Nanobody edits against the CynR regulator

The target is the HTH-type transcriptional regulator CynR from Silicimonas sp., possibly one domain of it.

Target sequence: MNPLTMKHLRYFEALARLGHFGRAAEDCAITQPALSMQIRELEEIVGAPLVERAARQIRLTALGEDFAARARDPARGRRAG

Starting nanobody, numbered straight along the chain as shown: QVQLQESGGGLVQAGGSLRLSCKASGITFKDYTMTWYRQAPGKERELVALITPDGFDLTVDSVKGRFTISRDNVQNTVYLEMNNLKPEDTAVYYCNAKDSRRKLQYWGQGTQVTVSS

Predicted structure:
Amino acid sequence: MNPLTMKHLRYFEALARLGHFGRAAEDCAITQPALSMQIRELEEIVGAPLVERAARQIRLTALGEDFAARARDPARGRRAG
Amino acid sequence: QVQLQESGGGLVQAGGSLRLSCKASGITFKDYTMTWYRQAPGKERELVALITPDGFDLTVDSVKGRFTISRDNVQNTVYLEMNNLKPEDTAVYYCNAKDSRRKLQYWGQGTQVTVSS
């Protein structure tokens, strides 16, 4: 079991902001398969989908929207303790 | 034999508070993401809050600022502290434990929360 990392948050935030796996991977200086794997790993840790599986374009689930807002606010993200 | 036992539900006036508990047995609790779901009559079950093994917590927008999830890995218990309750919070609240890597998931039986106006 892999713990949740700041890398998961950073990669997901980039995906949410850019709306495209290819552009997000480029922004994060990693390959698209690596980004996709990190997003899947994050969803496993969370236990629920964060991106809509059937959408042709990237769309976040309702939880994905809340997660993205959480990932953009590092001060709030560090209060979980 | 895995058990998740919720407690702390009941009837409360609008504006009131309740604290739900879910005690787990039969799992390595510290390795599970713990989630509270709720289901109101005639509605789909919806996620309310979650907390990961590492203590990262998240609440959905509709309860943000009013509900707080926490966990105690020594007591194998997850909590949902609910403040400023509203009638729309009325539902059966379910505890869920998930280890997606091992494809293991367990549900509690649920506890009723009823908020009167």

Every structure and every verdict on binding here is computed, and nothing has been measured in a laboratory.

1. What happens when Ser100Pro is made in the third binding loop, CDR3, of the starting nanobody? Predicted binding stays about the same, so the starting nanobody remains the working design. Ser100 uses its side chain to hydrogen-bond to the backbone of the target's Glu44, and it also rests against that residue. Pro100 cannot make that bond, but it touches both Met1 and Glu44 of the target. Elsewhere, the binder's Leu58 picks up a contact with the target's Arg70. Perhaps the added contacts make up for the lost hydrogen bond.

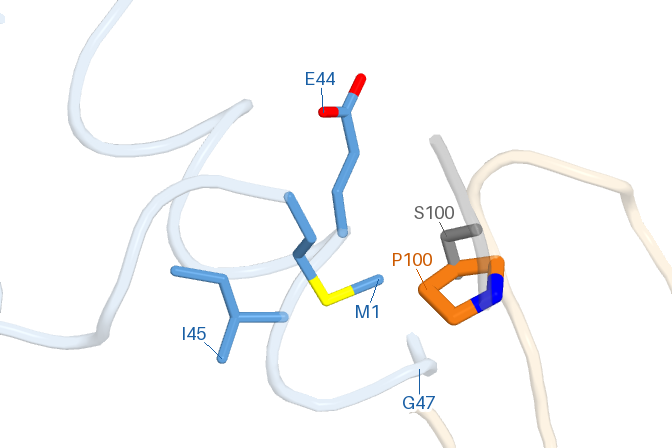
Ser100Pro beside the target's Met1, Glu44, Ile45 and Gly47, with the old side chain in gray, the new one in orange and the target's residues in blue. These views use one predicted model apiece and draw its polar contacts as dashes; the text follows the consensus of the predictions, so the two can differ.

2. Suppose two edits go into the working design together, Asp54Asn in the second loop, CDR2, and Arg101Ser in CDR3. Where does that leave binding? It is predicted to be stronger, and the pair becomes the new working design. Residue 54 behaves the same before and after: it packs against the target's Pro3, and its side chain hydrogen-bonds to the backbone of Leu4. Arg101 touches the target's Met1 and Asn2 and forms a salt bridge with Glu41, whereas Ser101 keeps only the contact with Met1. The binder's Leu58 also reaches the target's Arg70. On paper more is lost than gained, so the contacts do not explain the improvement, and the two edits cannot be credited separately.

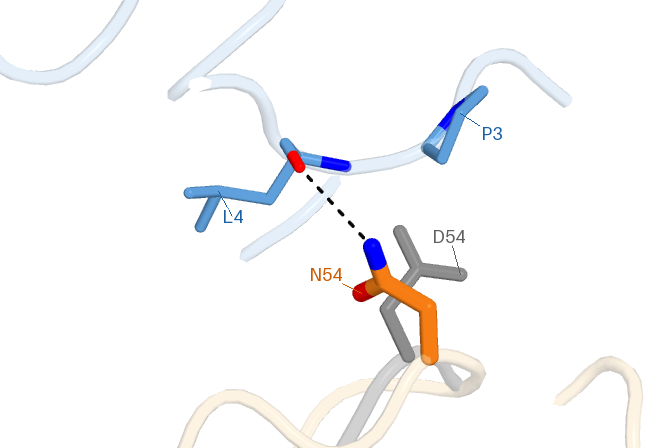
Asp54Asn beside the target's Pro3 and Leu4.

3. Now a single edit in CDR2, Leu50Val, which trims a greasy side chain to a slightly smaller one. Does the site notice? Very much: the variant is expected to be a far weaker binder, and the working design stands. Leu50 packs against the target's Leu63. With valine, the prediction no longer settles the nanobody reliably on the site, so there are no new contacts to read. Because this edit is alone, the loss belongs to it. A likely reason is size, since valine is shorter than leucine and may fill the space beside Leu63 less well.

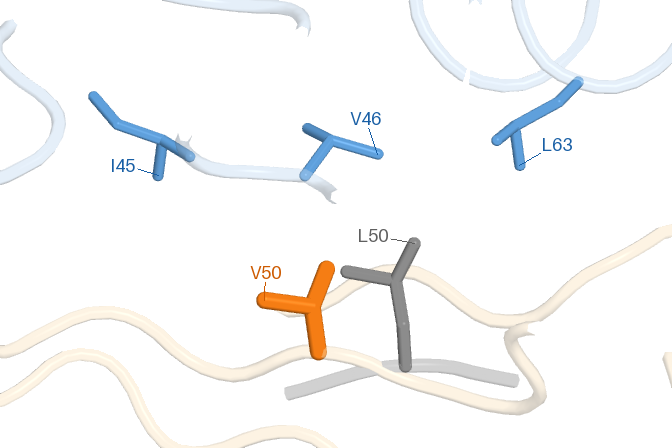
Leu50Val beside the target's Ile45, Val46 and Leu63.

4. What if Asn54Asp, in CDR2, is combined with Ser100Ala, in CDR3? Predicted binding is weaker, and the working design is kept. Asp54 holds the same contacts as Asn54, with the target's Pro3 and the backbone of Leu4. Ala100 still rests on the target's Glu44 but gives up the side-chain hydrogen bond to its backbone, as alanine has no polar group to offer. Two neighbors slip as well: the binder's Pro53 loses its contact with the target's Met1, and Lys98 loses its hydrogen bond to the backbone of Gly47. These losses may account for the result, though the pair does not show which edit sets them off.

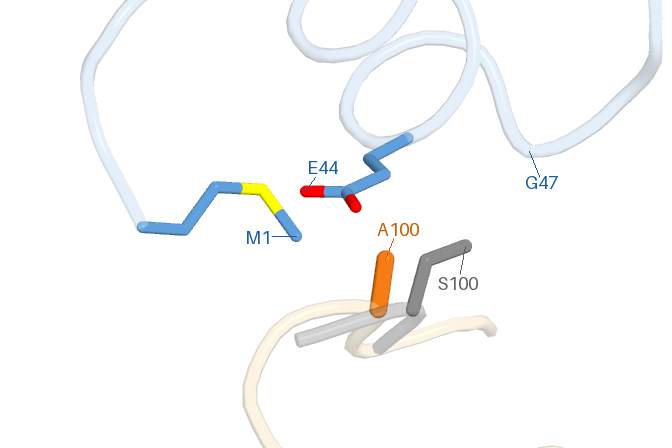
Ser100Ala beside the target's Met1, Glu44 and Gly47.

5. Three edits arrive at once: Thr33Ala in the first loop, CDR1, with Leu50Met and Pro53Arg in CDR2. Can the interface absorb them? The variant is expected to be a far weaker binder, and the working design does not change. In that design Thr33 hydrogen-bonds through its side chain to the backbone of the target's Ile45, Leu50 packs against Leu63, and Pro53 sits against Met1. None of these contacts can be followed into the variant, whose placement on the target is no longer dependable. Alanine cannot replace threonine's side-chain hydrogen bond, which may be part of the trouble, but the three edits cannot be told apart.

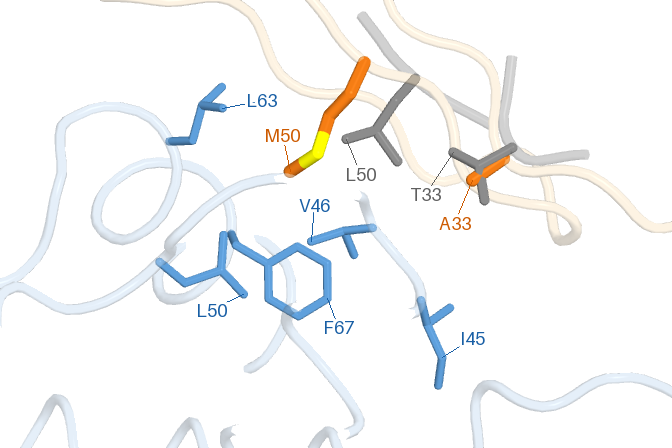
Thr33Ala and Leu50Met beside the target's Ile45, Val46, Leu63 and Phe67.

6. Pro53Arg returns, this time with Leu58Ile, also in CDR2. How does this pair do? Predicted binding is far weaker, and the working design stays put. Pro53 touches the target's Met1, while Leu58 lies across Asp66, Phe67 and Arg70. After the edits the modelled complex is too uncertain to give trustworthy contacts. Isoleucine is as oily as leucine but branches differently, so shape could matter at position 58. Arginine at 53 is equally open to suspicion, having now appeared in two poor combinations, yet neither round tests it alone.

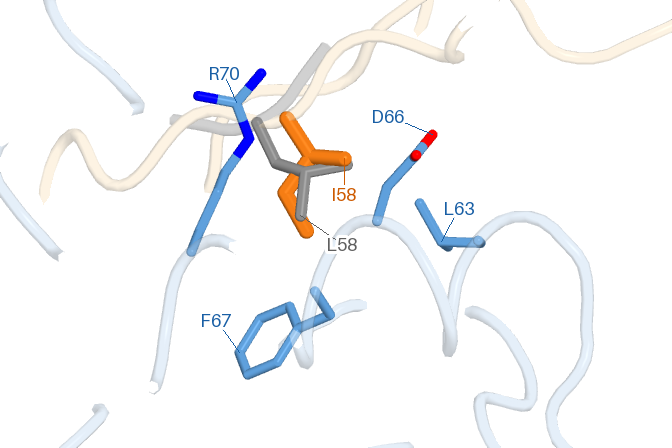
Leu58Ile beside the target's Leu63, Asp66, Phe67 and Arg70.

7. Consider Thr33Ile in CDR1 together with Ser100Tyr in CDR3. Is the bulkier pair welcome? The variant is expected to bind far more weakly, so the working design carries on. Both original residues use their side chains to hydrogen-bond to the target's backbone, Thr33 at Ile45 and Ser100 at Glu44, where Ser100 also packs. The new arrangement cannot be modelled with confidence. Isoleucine has no polar group to keep the bond at position 33, and tyrosine is much larger than serine at position 100. Either could be to blame, or both.

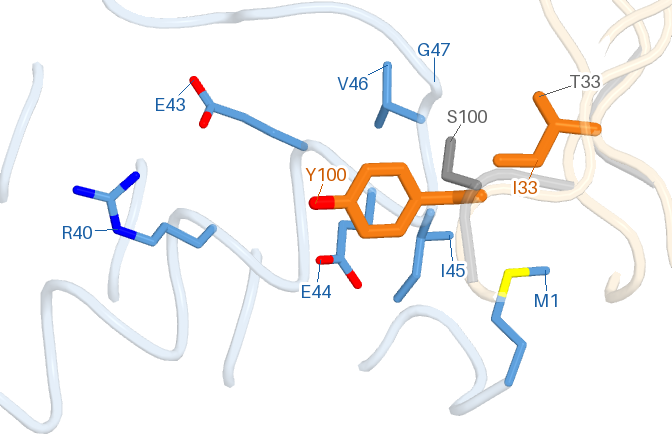
Thr33Ile and Ser100Tyr, laid onto the earlier design's pose, beside the target's Met1, Arg40, Glu43, Glu44, Ile45, Val46 and Gly47.

8. What follows from Phe56Ile in CDR2 and Ser101Gly in CDR3? Predicted binding is far weaker, and the working design is unchanged. Phe56 has one of the widest footprints in the nanobody, covering the target's Leu4, Leu9, Phe67 and Arg70. Ser101 makes a smaller contact with Met1. With both replaced, the prediction loses its grip on where the nanobody sits. Isoleucine is oily but lacks the flat aromatic ring, so it may cover that patch poorly. The glycine edit, which removes a side chain, remains a possible contributor.

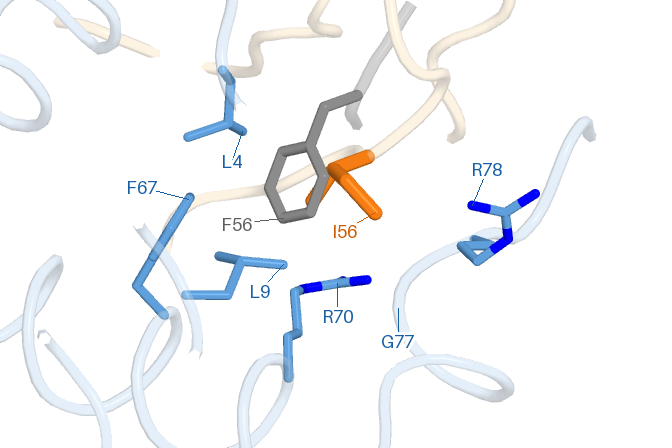
Phe56Ile beside the target's Leu4, Leu9, Phe67, Arg70, Gly77 and Arg78.

9. Take Thr52Asp in CDR2 with Ser100Gly and Ser101Lys in CDR3. What does the target make of this trio? It is expected to be a far weaker binder, and the working design holds its place. Thr52 packs against the target's Ile45, Ser100 bonds to the backbone of Glu44 and rests on it, and Ser101 touches Met1. No reliable pose survives the edits. One plausible factor is the negative charge that aspartate brings to an oily neighbor, Ile45. Glycine also removes the side chain that makes the bond at position 100, so the blame stays shared.

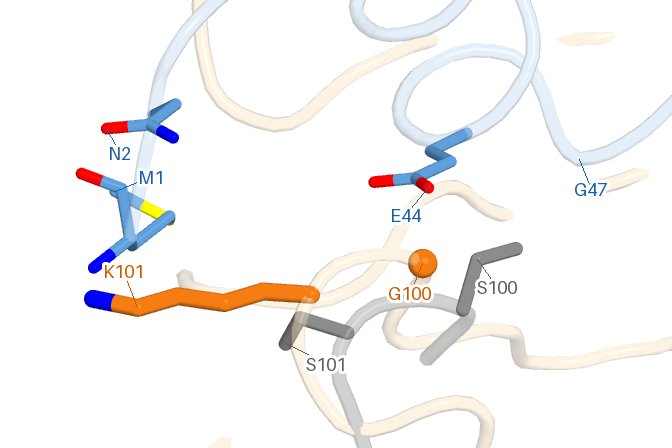
Ser100Gly and Ser101Lys beside the target's Met1, Asn2, Glu44 and Gly47.

10. Asp99Asn, alone in CDR3, swaps a charged side chain for a neutral one of nearly the same size. Does it matter? It does: predicted binding is stronger, and Asn99 enters the working design. The contacts say little about why. Asp99 only grazes the target's Met1, and Asn99 has no lasting contact with the target at all. What certainly changes is charge. Losing a negative charge in a loop that lies against the acidic Glu44 may help, but that is an inference and no listed contact confirms it.

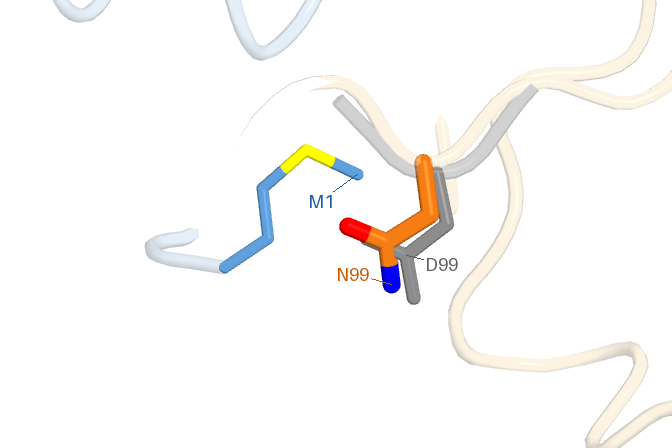
Asp99Asn beside the target's Met1.

11. How does the working design respond to Thr33Leu in CDR1 and Phe56Tyr in CDR2? Predicted binding is far weaker, and neither edit is kept. Thr33 hydrogen-bonds to the backbone of the target's Ile45 and also packs against Val46. Phe56 covers Leu4, Leu9, Phe67 and Arg70. The variant has no settled pose to compare. Leucine cannot make threonine's side-chain bond, and tyrosine adds a polar hydroxyl to a ring with mostly oily neighbors. Both are reasonable suspects, and the round does not choose between them.

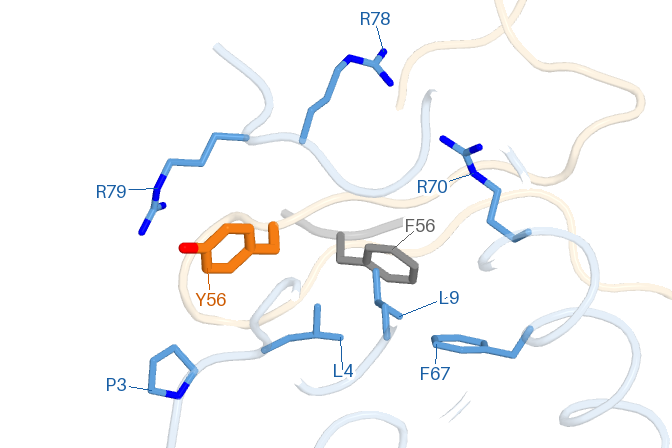
Phe56Tyr beside the target's Pro3, Leu4, Leu9, Phe67, Arg70, Arg78 and Arg79.

12. Leu58Phe, alone in CDR2, puts an aromatic ring where leucine was. What changes? The overall prediction barely moves, so the working design keeps Leu58, but the contacts shift noticeably. Leu58 touches the target's Asp66, Phe67 and Arg70; Phe58 touches all three and adds Leu63. Around it, the binder's Leu50 moves from Leu63 to Val46, Thr52 moves from Ile45 to Leu4, and Asp61 comes to rest on Asp66. Thr33 loses its hydrogen bond to the backbone of Ile45. The larger ring's extra contact may simply be offset by that loss.

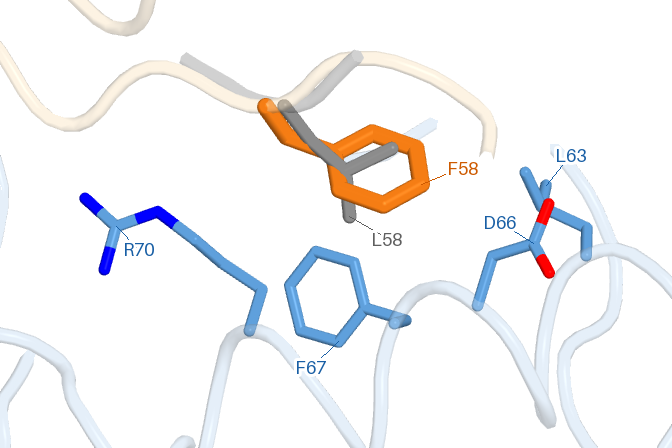
Leu58Phe beside the target's Leu63, Asp66, Phe67 and Arg70.

13. Leu58Phe comes back with company, Gly55Asp in CDR2 and Lys98Arg in CDR3. Does the company make a difference? This time predicted binding is stronger, and all three edits join the working design. Phe58 gains Leu63 as before, with the same shifts at Leu50, Thr52 and Asp61 and the same lost bond at Thr33. Gly55 has no steady contact, while Asp55 lightly touches the target's Arg79, its opposite in charge. Arg98 still packs against Gly47, though without the hydrogen bond Lys98 makes to its backbone. Since Leu58Phe alone is neutral, the gain seems to need one or both of the other edits, but which one is unresolved.

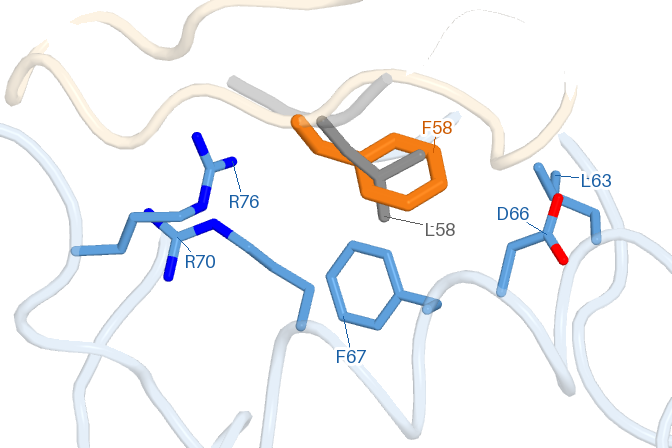
Leu58Phe beside the target's Leu63, Asp66, Phe67, Arg70 and Arg76.

14. Next, Phe56Trp and Asp57Glu in CDR2, with Ser101Ile in CDR3. What is the verdict? The variant is expected to be a weaker binder, and the working design remains. Trp56 keeps every contact of Phe56, with Leu4, Leu9, Phe67 and Arg70, and adds a side-chain hydrogen bond to the backbone of the target's Pro74. Asp57 forms salt bridges with Arg70 and Arg76 as well as a bond from its own backbone to Arg70; Glu57 keeps only the backbone bond. Ser101 hydrogen-bonds to the backbone of Met1, while Ile101 packs on Met1 and Asn2 instead. The lost salt bridges are the likeliest cost, though the edits are not separated.

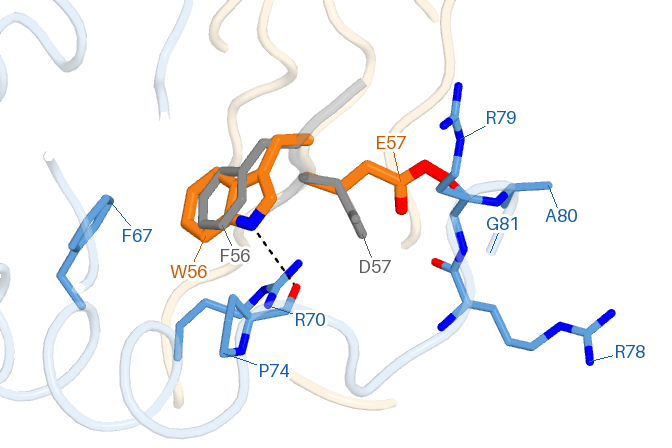
Phe56Trp and Asp57Glu beside the target's Phe67, Arg70, Pro74, Arg78, Arg79, Ala80 and Gly81.

15. What do Ser100Ala and Ser101Arg do together in CDR3? Very little: predicted binding is about the same, and the working design keeps both serines. In that design Ser100 hydrogen-bonds to the target's Asn2 and packs on Glu44, while Ser101 bonds to the backbone of Met1. Ala100 gives up its bond but touches both Glu44 and Ile45, and Arg101 packs on Met1. Polar contacts are exchanged for packing, and the two may roughly balance.

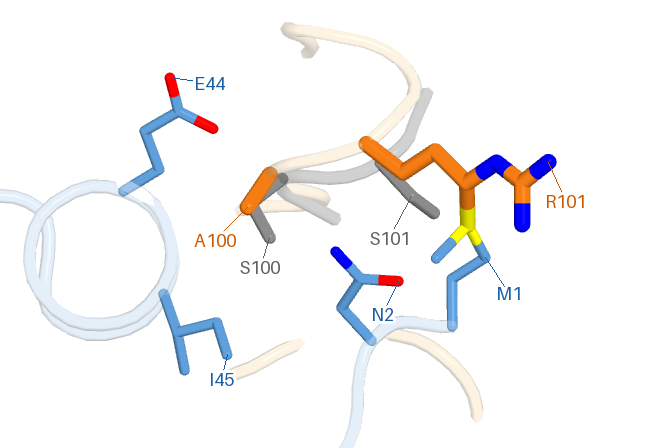
Ser100Ala and Ser101Arg beside the target's Met1, Asn2, Glu44 and Ile45.

16. Three CDR2 edits follow: Ile51Leu, Asn54Tyr and Phe58Tyr. Will the loop tolerate them? Predicted binding is far weaker, and the working design is left alone. Ile51 has no steady contact with the target. Asn54, by contrast, packs on Pro3 and bonds to the backbone of Leu4, and Phe58 spans Leu63, Asp66, Phe67 and Arg70. The variant cannot be placed with confidence. Tyrosine is far bulkier than asparagine, which may disturb the contacts at position 54, but the other two edits cannot be cleared.

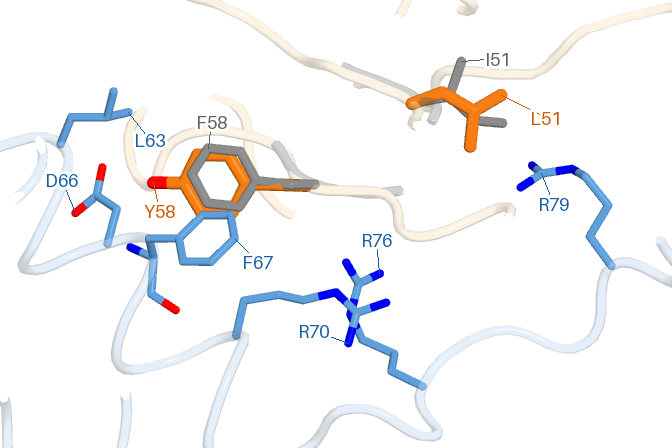
Ile51Leu and Phe58Tyr, laid onto the earlier design's pose, beside the target's Leu63, Asp66, Phe67, Arg70, Arg76 and Arg79.

17. Pro53Thr is a single edit in CDR2, from a rigid, oily residue to a small polar one. How does it fare? It is expected to be a stronger binder, and Thr53 is taken into the working design. Pro53 packs on the target's Met1. Thr53 touches Met1, Asn2 and Pro3, but only lightly. Contact is thus spread more widely and more thinly, which does not really explain the gain. The edit is alone, so the credit is clear even if the cause is not.

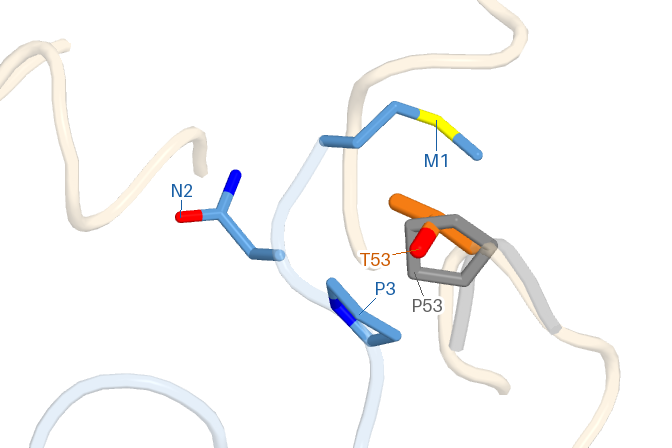
Pro53Thr beside the target's Met1, Asn2 and Pro3.

18. Can a large aromatic side chain find something to do at position 55, through Asp55Trp in CDR2? It finds a contact but no advantage: predicted binding is about the same, and Asp55 stays in the working design. Asp55 has no steady contact here, whereas Trp55 packs against the target's Gly81. Glycine has no side chain, so it may offer the big ring little to hold.

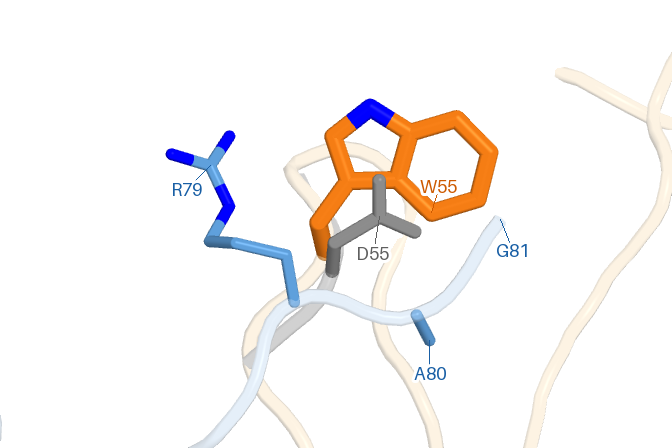
Asp55Trp beside the target's Arg79, Ala80 and Gly81.

19. And Asp55Glu, which keeps the negative charge at that position but lengthens the side chain? Predicted binding is again about the same, and the working design does not change. Neither Asp55 nor Glu55 makes a steady contact with the target. With the charge kept and no contact gained or lost, a flat result is unsurprising.

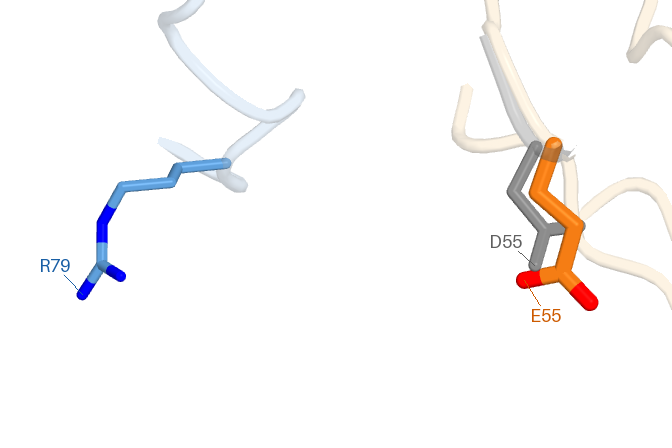
Asp55Glu beside the target's Arg79.

The working design after this round is the best of the series, and it is predicted to bind far more strongly than the starting nanobody. It carries Pro53Thr, Asp54Asn, Gly55Asp, Leu58Phe, Lys98Arg, Asp99Asn and Arg101Ser.

Final nanobody: QVQLQESGGGLVQAGGSLRLSCKASGITFKDYTMTWYRQAPGKERELVALITTNDFDFTVDSVKGRFTISRDNVQNTVYLEMNNLKPEDTAVYYCNARNSSRKLQYWGQGTQVTVSS

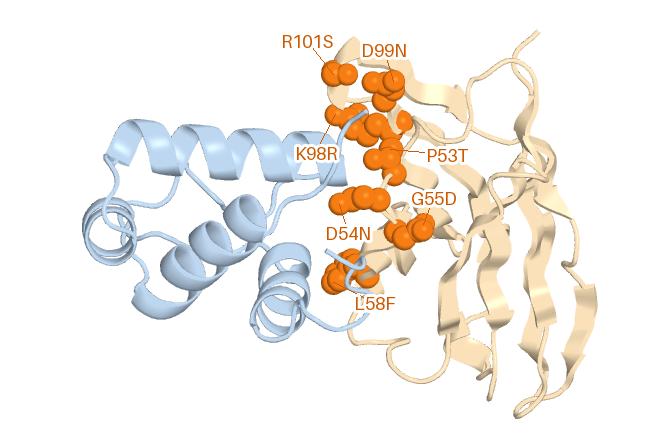
The whole final complex, with the target in pale blue, the binder in pale orange and the side chains that differ from the start as orange spheres.

What, then, does this target want from a binder? The predictions favor a CDR2 with oily side chains of the right size. Leucine suits position 50, where valine alone is very costly. Phenylalanine suits position 56, against the target's Leu4, Leu9, Phe67 and Arg70; isoleucine, tyrosine and tryptophan all appear there in weaker variants, though never alone. Position 58 accepts leucine or phenylalanine, while isoleucine and tyrosine occur only in poor combinations.

Polar and charged side chains matter around that core. Asp57 pairs with the target's Arg70, and the longer glutamate loses that pairing in a weaker variant. A small polar asparagine fits position 54, beside Pro3 and Leu4, although aspartate makes the same contacts. Threonine is favored at 53, and arginine there is best avoided, with the caution that it is never tested alone. Threonine also looks sensible at 33, since alanine, isoleucine and leucine all fall in much weaker combinations, even though its hydrogen bond is not always kept.

In CDR3, neutral asparagine is preferred over aspartate at 99. Small serines at 100 and 101 serve well, and in the final model residues 99 to 101 all hydrogen-bond to the target's Asn2. Proline at 100 is tolerated, as is alanine in one of its two pairings; glycine and tyrosine appear only in failing groups. Position 55 is forgiving, so effort is better spent elsewhere. Above all, the predictions favor protecting the oily CDR2 contacts and the charge pairing with Arg70 before seeking new contacts at the edge.